# Reading antibody mutations against a DUF7718 protein

The target is a DUF7718 domain-containing protein from Micromonosporaceae, and the sequence here may be just one domain of it. Its binding site spans several strands, their connecting loops and a neighboring helical surface. All structures and outcomes below are computed predictions, not laboratory measurements.

Target sequence: MGTRLVYLRGTSQLVYFAVWQAIKLDGRWERVARVDCHHGTIHRHDFTRSGRNQVTVLAAIPVASGSSELLDRWCTQVESIMQNEWEANVRRWRDDRE

Starting antibody Fv: VH: QVQLVQSGAEVKKPGSSVKVSCKASGGSIRNLLLSWVRQAPGQGLEWMGWISALFDTTNYAQKFQGRVIITADESSNTAYMELNSLKSEDTAVYYCAKASGIADEDNPNDVATVFAIWGQGTMVTVSS VL: DIVLTQTPLSLPVSLGDQASISCRSSQSLLDSDGNTYLHWYLQKPGQSPKLLIYKVSNRASGVPDRFSGSGSGTDFTLKISRVEAEDLGVYFCSQSLPGMIVTFGAGTKLELK

Structure prediction before any mutation:
């Protein structure tokens, strides 16, 4: 599981995160799942072995002050969710709906 | 595929409240960003607010702030919209709608948020 | 709030006509990511709205190619090249610019003369 964090220049204010999962197959890494906050929402990608990308919108990010603290908390939640769902995510990716 | 089924039509008096339900099937409401949108007779669509049960967060349009309460009950897989202090101007069809993501083929990080899945609507009539 | 102004509010047509509907935004819908977040919905009589076009010009799944969208910045147009009976209803533009609340236009009713 990998995480990318982006901070406002010269601060500890989190402005972006991505949490992803991959599986190594035949010496190559394949994408399994990703949660990120591009474009003002928290959204989830569920990838399939066939290369499909299923997208779910989980939340909208509010514009109000304090959004950085919210993003930190949400990033931690997302990491926990992805860790807990690892086996289900791999199963979904592998099954590719036959 | 997620499906959204709403409660039946209601007739209310001015000053009262209404609570409309939206039951999800084919997916957990916890994983949805769910909006409420209304449409007065012969008029356009008006976004009221949305809820994410997963992150325990709501966001309301300023016009409805203080009068609308949007909630979700994960055990029944049902969202609710409660509108208080009803006026005749609140006569409308009320919809729940799921926010849907469409990823760009050439740049899968570019996700557009749209409403592709809607409930059937609930007519609320406020009359004296 | 971003205000969307649609014209006309009513558009009488005959079957087979070309139809054109305008949407103007109170501010640019072009985001810093280079995308423009303007969408079109169709609400047929007695039905819930359905997504027609997203991000100005992209047809949703199952939408016929007689529907096309265009525009940039604040000015947008939906065109129907040959109106069919199934196209009758109310068309709404909508914006979902990141960081803003969602808003809709007042709608344009496409109806038979």

The prefixes H: and L: mark the antibody's heavy and light chains, and unprefixed residues belong to the target. Numbering is sequential along each chain. Each mutant is built from, and compared with, the incumbent, the best design so far.

## Mutant 1

Problem: How does the starting design respond to H:Gly101Tyr/L:Tyr37Trp/L:Met100Leu?

Solution: It ranks worse. H:Gly101 in CDR-H3 grazes Val55 and Val57, L:Tyr37 in CDR-L1 grazes His39, and L:Met100 in CDR-L3 has no lasting contact. The mutant cannot be placed reliably. Larger rings may crowd the interface, but no single mutation can be blamed.

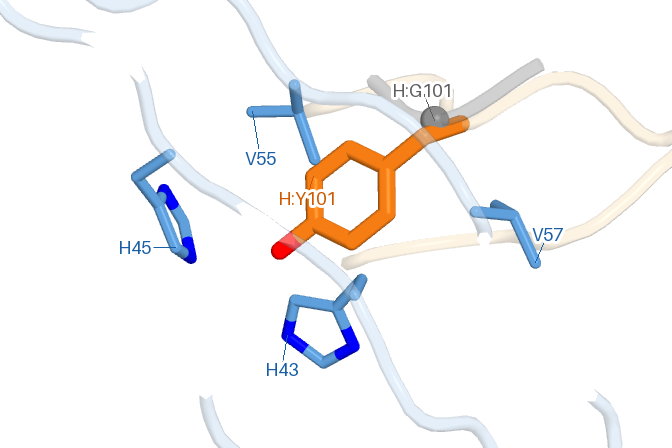
H:Gly101Tyr near His43, His45, Val55 and Val57, with the old side chain gray, the new one orange and the target blue. Dashes in these pictures mark polar contacts in a single prediction; only those that persist from model to model count as bonds in the text.

## Mutant 2

Problem: What follows from H:Leu54Asn/H:Asn109Ile?

Solution: Predicted affinity falls. H:Leu54 in CDR-H2 rests against Leu58 and Ile81, while H:Asn109 in CDR-H3 hydrogen-bonds to Arg34. The new pose is uncertain, but putting an amide among hydrocarbons and a hydrocarbon beside arginine plausibly mismatches both sites.

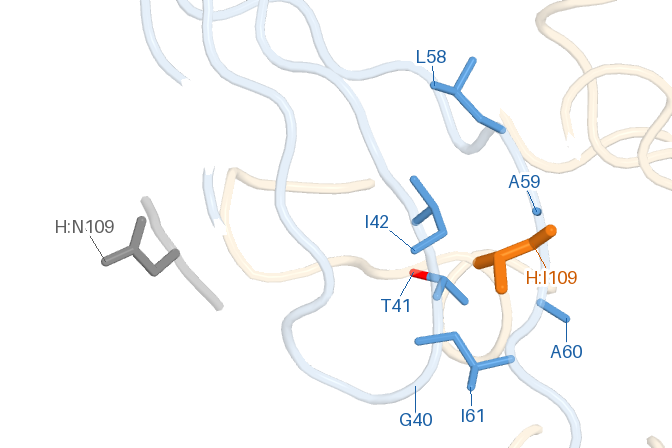
H:Asn109Ile, with the mutant laid onto the earlier pose and Thr41, Ile42, Leu58 and Ala59 among the residues drawn.

## Mutant 3

Problem: What does H:Asn31Val do in CDR-H1?

Solution: The mutant ranks worse and has no dependable pose. The asparagine only brushes Thr56, Val57 and Leu58, so its contacts do not explain the loss.

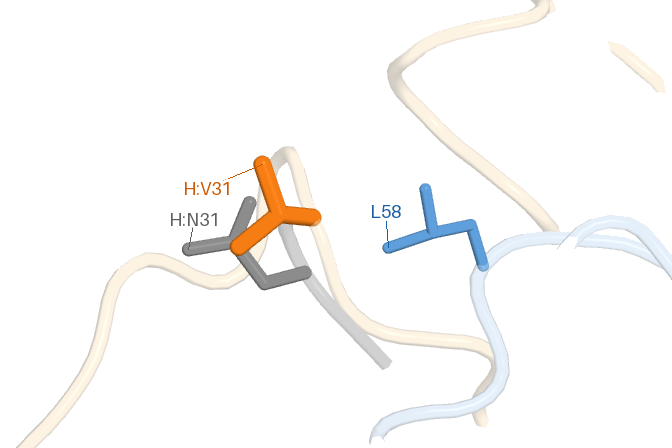
H:Asn31Val beside Leu58.

## Mutant 4

Problem: How does H:Ser52Leu/H:Phe55Gly/H:Asn109Ser compare?

Solution: It ranks worse, with an unresolved pose. In CDR-H2, H:Ser52 hydrogen-bonds to the Leu58 backbone, and H:Phe55 nestles among Ile42, Leu58, Ala59, Trp74 and Val78. Leucine lacks the hydroxyl, glycine lacks the ring, and serine at H:109 may not reach Arg34. Any of these could contribute.

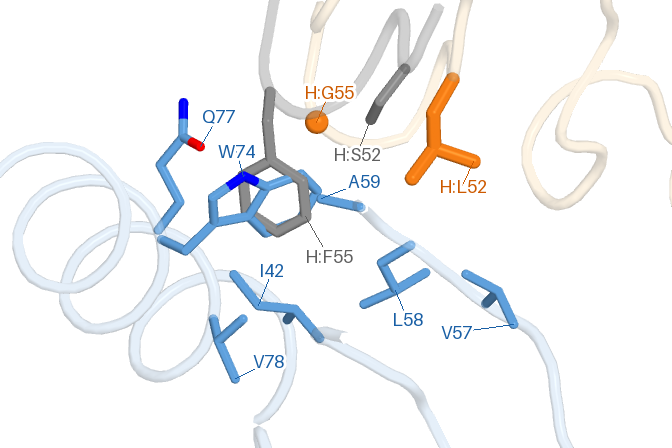
H:Phe55Gly/H:Ser52Leu with Ile42, Leu58, Ala59, Trp74 and Val78.

## Mutant 5

Problem: What about H:Ser52Arg alone?

Solution: Predicted affinity falls, and the model settles on no clear pose. Serine lies against Ala59 while bonding to the Leu58 backbone. Arginine can also donate hydrogen bonds, but is probably too long for this spot.

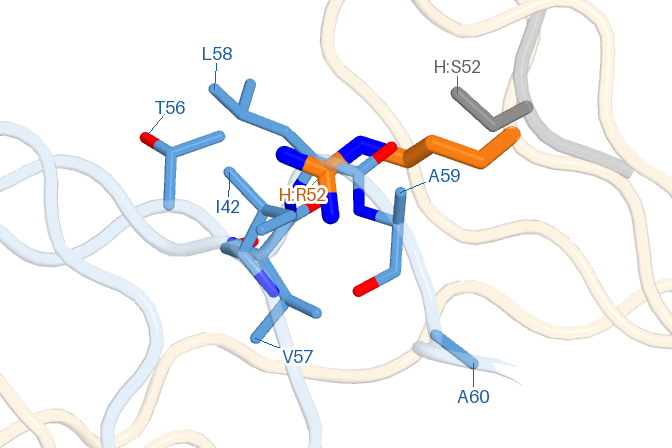
H:Ser52Arg, with the mutant laid onto the earlier pose and Val57, Leu58 and Ala59 drawn.

## Mutant 6

Problem: Where does H:Asn109Asp/H:Val111Thr/H:Thr113Ile, all in CDR-H3, leave the design?

Solution: Its rank is about unchanged, and the incumbent stays. H:Asp109 forms a salt bridge with Arg34 but loses asparagine's contacts with His38 and His39. H:Thr111 keeps Val55 and loses His43, while H:Ile113 sits more firmly against Thr41 and Val57. Gains and losses may cancel.

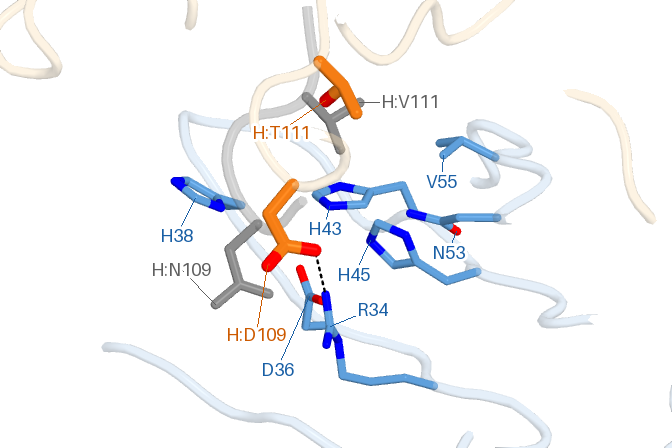
H:Asn109Asp/H:Val111Thr near Arg34, His38, His43 and Val55.

## Mutant 7

Problem: What happens with L:Pro98Arg in CDR-L3?

Solution: Predicted affinity rises sharply, and this becomes the incumbent. Proline leans on His39, yet arginine finds no consistent partner. Elsewhere, H:Thr113 settles against Thr41 and L:Met100 against Ala60, while H:Phe55 loses Leu58 and H:Asn109 loses its backbone bond to His39. These contacts do not readily explain the gain. Removing proline's backbone constraint may let the loop sit differently.

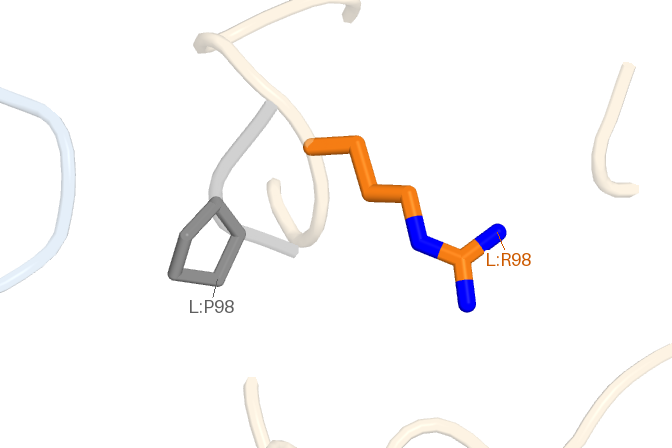
L:Pro98Arg, with the old binder laid onto the new pose and no target residue close enough to draw.

## Mutant 8

Problem: How does H:Ser52Arg/H:Asp110Ser/L:Tyr37Phe fare?

Solution: It ranks far worse and cannot be positioned with confidence. The mutations remove the serine bonded to Leu58, the CDR-H3 aspartate bonded to His39, and the hydroxyl of a tyrosine skimming His39. H:Ser52Arg is already unfavorable alone, so the other two cannot be judged.

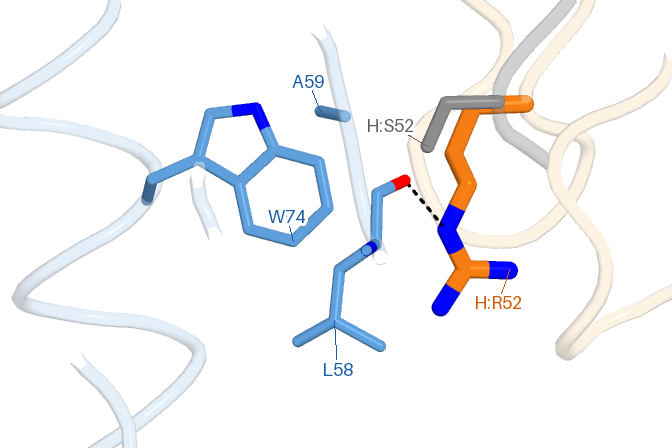
H:Ser52Arg with Leu58, Ala59 and Trp74.

## Mutant 9

Problem: What is the effect of H:Thr57Lys/H:Ala103Gly/L:Asp33Arg?

Solution: Predicted affinity falls steeply, leaving no trustworthy pose. H:Thr57 in CDR-H2 touches Trp74, H:Ala103 in CDR-H3 brushes Asn53 and Val55, and L:Asp33 in CDR-L1 hydrogen-bonds to His39. Added positive charge may suit this histidine- and arginine-bearing site poorly, though the mutations are not separated.

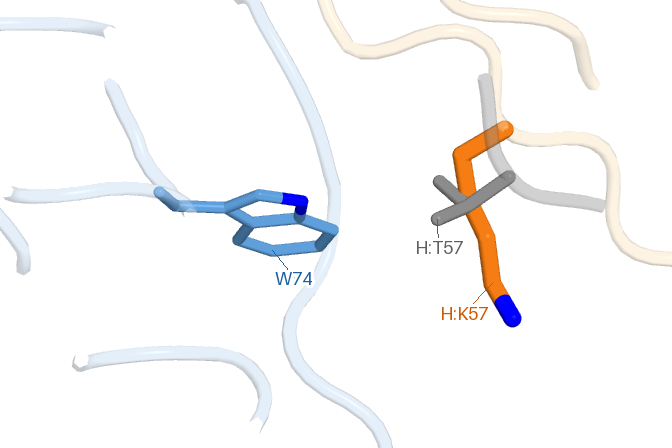
H:Thr57Lys beside Trp74.

## Mutant 10

Problem: What does H:Ser52Phe do by itself?

Solution: The design ranks far worse, and its pose is unreliable. Phenylalanine cannot replace serine's hydrogen bond to the Leu58 backbone, and its ring probably finds too little room beside Ala59.

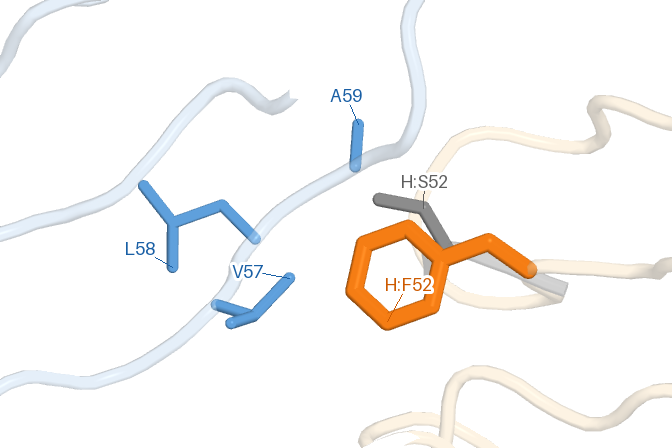
H:Ser52Phe with Val57, Leu58 and Ala59.

## Mutant 11

Problem: How does the design take H:Gly101Asp?

Solution: Predicted affinity drops a long way, with no firm placement. Glycine only skims Val55 and Val57. As with the earlier tyrosine, there may be no space for a side chain, or the loop may need glycine's flexibility.

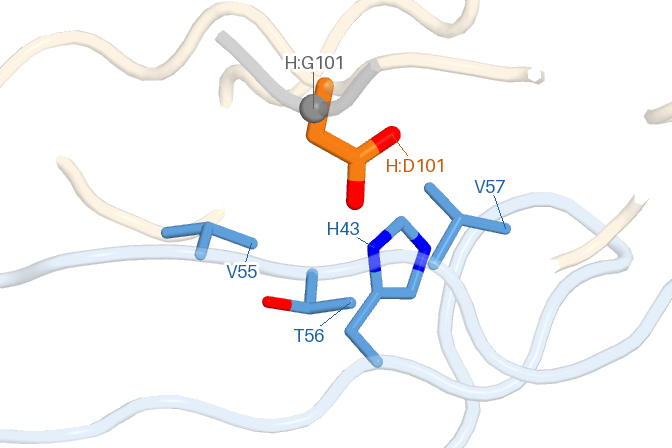
H:Gly101Asp near His43, Val55, Thr56 and Val57.

## Mutant 12

Problem: What comes of H:Thr57Ser/H:Pro108Glu?

Solution: The pair ranks better and becomes the incumbent. Serine keeps threonine's contact with Trp74. In CDR-H3, proline merely grazes His45 and Asn53, whereas glutamate forms salt bridges with Arg31 and Arg34. That charge pairing is the likelier cause, although neither mutation is tested alone.

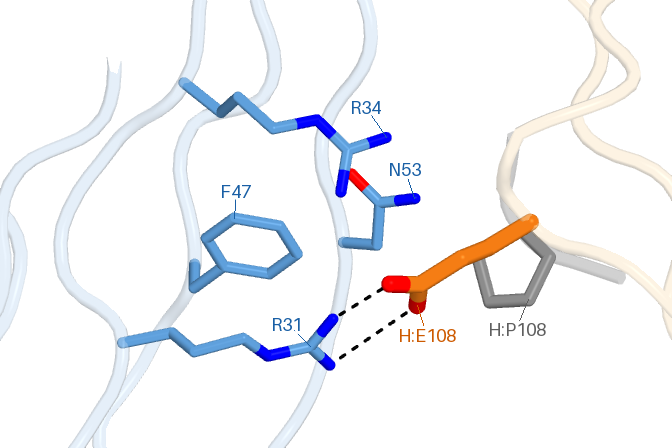
H:Pro108Glu with Arg31, Arg34, Phe47 and Asn53.

## Mutant 13

Problem: How does H:Thr113Asp/L:Ser96Thr/L:Leu97Glu perform?

Solution: Predicted affinity rises, and all three mutations carry forward. H:Asp113 keeps threonine's hydrogen bond to Thr41 and its packing against Thr41 and Val57, and adds a bond to His43, a natural partner for a carboxylate. The two CDR-L3 positions, previously without stable contacts, now brush His39.

Elsewhere, L:Tyr37 bonds to His38, L:Arg98 meets His39 and H:Glu108 touches Phe47, while L:Met100 leaves Ala60. The credit belongs to the set.

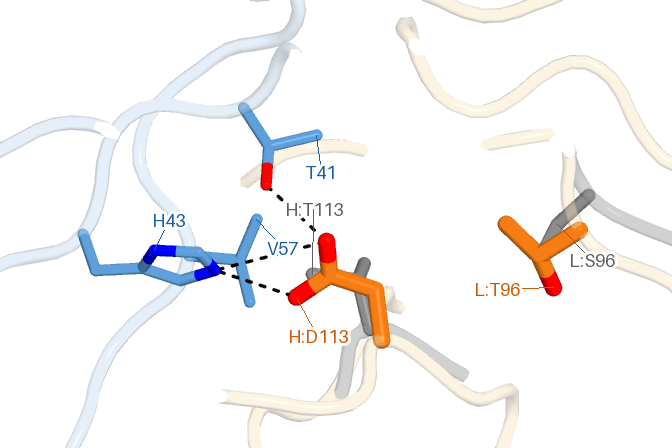
H:Thr113Asp/L:Ser96Thr with Thr41, His43 and Val57.

## Mutant 14

Problem: What results from H:Ser52Phe/L:Tyr37Ser?

Solution: This mutant ranks far worse and lacks a convincing pose. H:Ser52Phe again removes the hydroxyl that bonds to Leu58, which could account for the drop. Serine at L:37 is also probably too short to copy tyrosine's bond to His38 and its packing against His39.

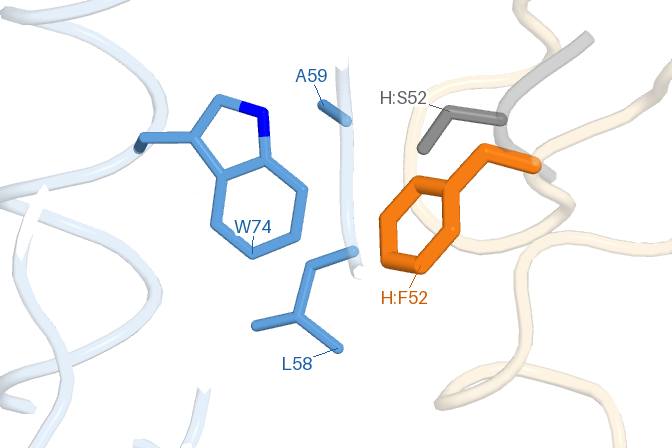
H:Ser52Phe beside Leu58, Ala59 and Trp74.

## Mutant 15

Problem: How does L:Arg98Leu/L:Gly99Gln in CDR-L3 compare?

Solution: Predicted affinity falls sharply. Arginine lies against His39, whereas leucine only brushes His39 and Gly40. Glutamine reaches Ile61, Pro62 and Val63, but glycine's backbone hydrogen bond with His39 disappears. H:Trp50 also loses Pro62 and L:Tyr37 its bond to His38, though H:Asp113 gains packing against His43. The new contacts apparently do not make up for a disturbed hold on the His39 loop.

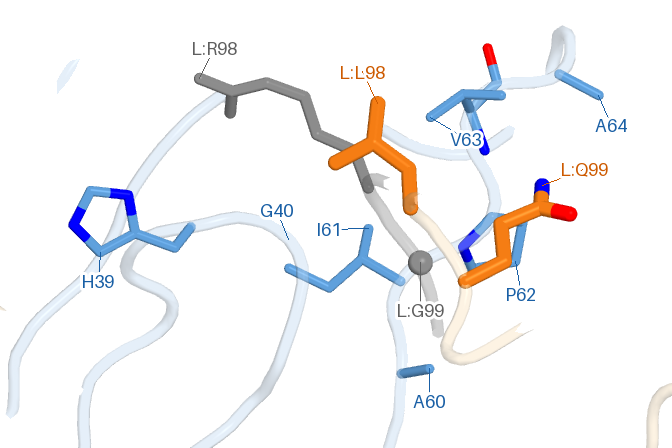
L:Gly99Gln/L:Arg98Leu with His39, Gly40, Ile61, Pro62 and Val63.

## Mutant 16

Problem: What does H:Ser52Asp/H:Phe55Leu/H:Asp110Leu do?

Solution: It ranks far worse, and its placement is doubtful. In the incumbent, H:Ser52 bonds to the Leu58 backbone, H:Phe55 fits among Ile42, Ala59, Trp74 and Gln77, and H:Asp110 rests against His38. Aspartate cannot ordinarily donate a hydrogen bond as serine does, and the leucines replace an aromatic ring and a charge. Their separate effects are unknown.

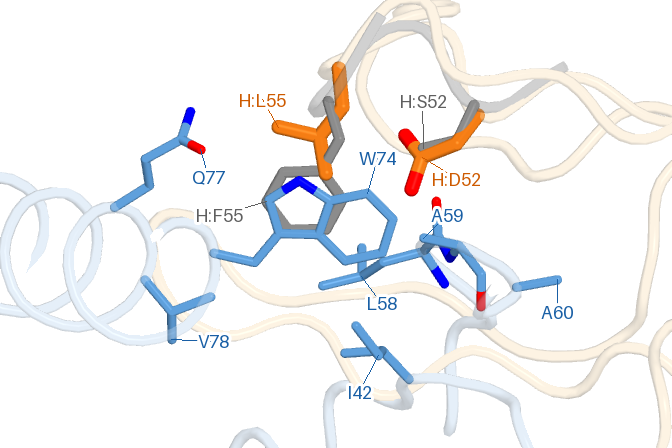
H:Phe55Leu/H:Ser52Asp, with the mutant laid onto the earlier pose and Ile42, Leu58, Ala59, Trp74 and Gln77 drawn.

## The resulting design

Mutant 13 is the overall best, carrying H:Thr57Ser/H:Pro108Glu/H:Thr113Asp/L:Ser96Thr/L:Leu97Glu/L:Pro98Arg. It ranks far better than the start, and its predicted interface is moderately confident.

Final sequence: VH: QVQLVQSGAEVKKPGSSVKVSCKASGGSIRNLLLSWVRQAPGQGLEWMGWISALFDSTNYAQKFQGRVIITADESSNTAYMELNSLKSEDTAVYYCAKASGIADEDNENDVADVFAIWGQGTMVTVSS VL: DIVLTQTPLSLPVSLGDQASISCRSSQSLLDSDGNTYLHWYLQKPGQSPKLLIYKVSNRASGVPDRFSGSGSGTDFTLKISRVEAEDLGVYFCSQTERGMIVTFGAGTKLELK

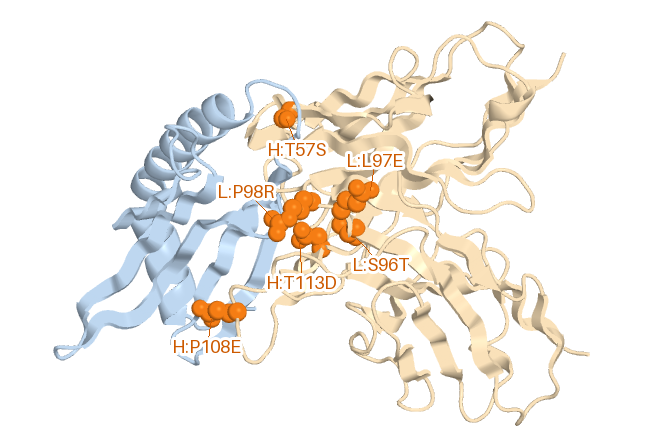
The whole final complex, with the target pale blue, the binder pale orange and side chains that differ from the start as orange spheres.

## What the predictions favor

Along the target's Val57 to Ala60 strand, the predictions favor a close fit. H:Leu33 pairs backbone to backbone with Val57, and the small hydroxyl side chain of H:Ser52 bonds to the Leu58 backbone. Around them, the favored designs keep hydrophobic H:Trp50, H:Leu54 and H:Phe55, the last reaching the helix at Trp74.

On the polar side, they favor acidic CDR-H3 residues, with H:Glu108 facing Arg31 and Arg34 and H:Asp113 facing Thr41 and His43, although both arrive alongside other mutations. His38 and His39 take hydrogen bonds from H:Asn109, L:Asp31, L:Tyr37 and the L:Gly99 backbone. Arginine at L:98 is strongly preferred to proline, for reasons the contacts leave unclear.

The predictions argue against larger side chains at H:Ser52, aspartate at H:Gly101, valine at H:Asn31, and replacing L:Arg98 and L:Gly99 together. Even a residue that hardly reaches the target can be costly to change.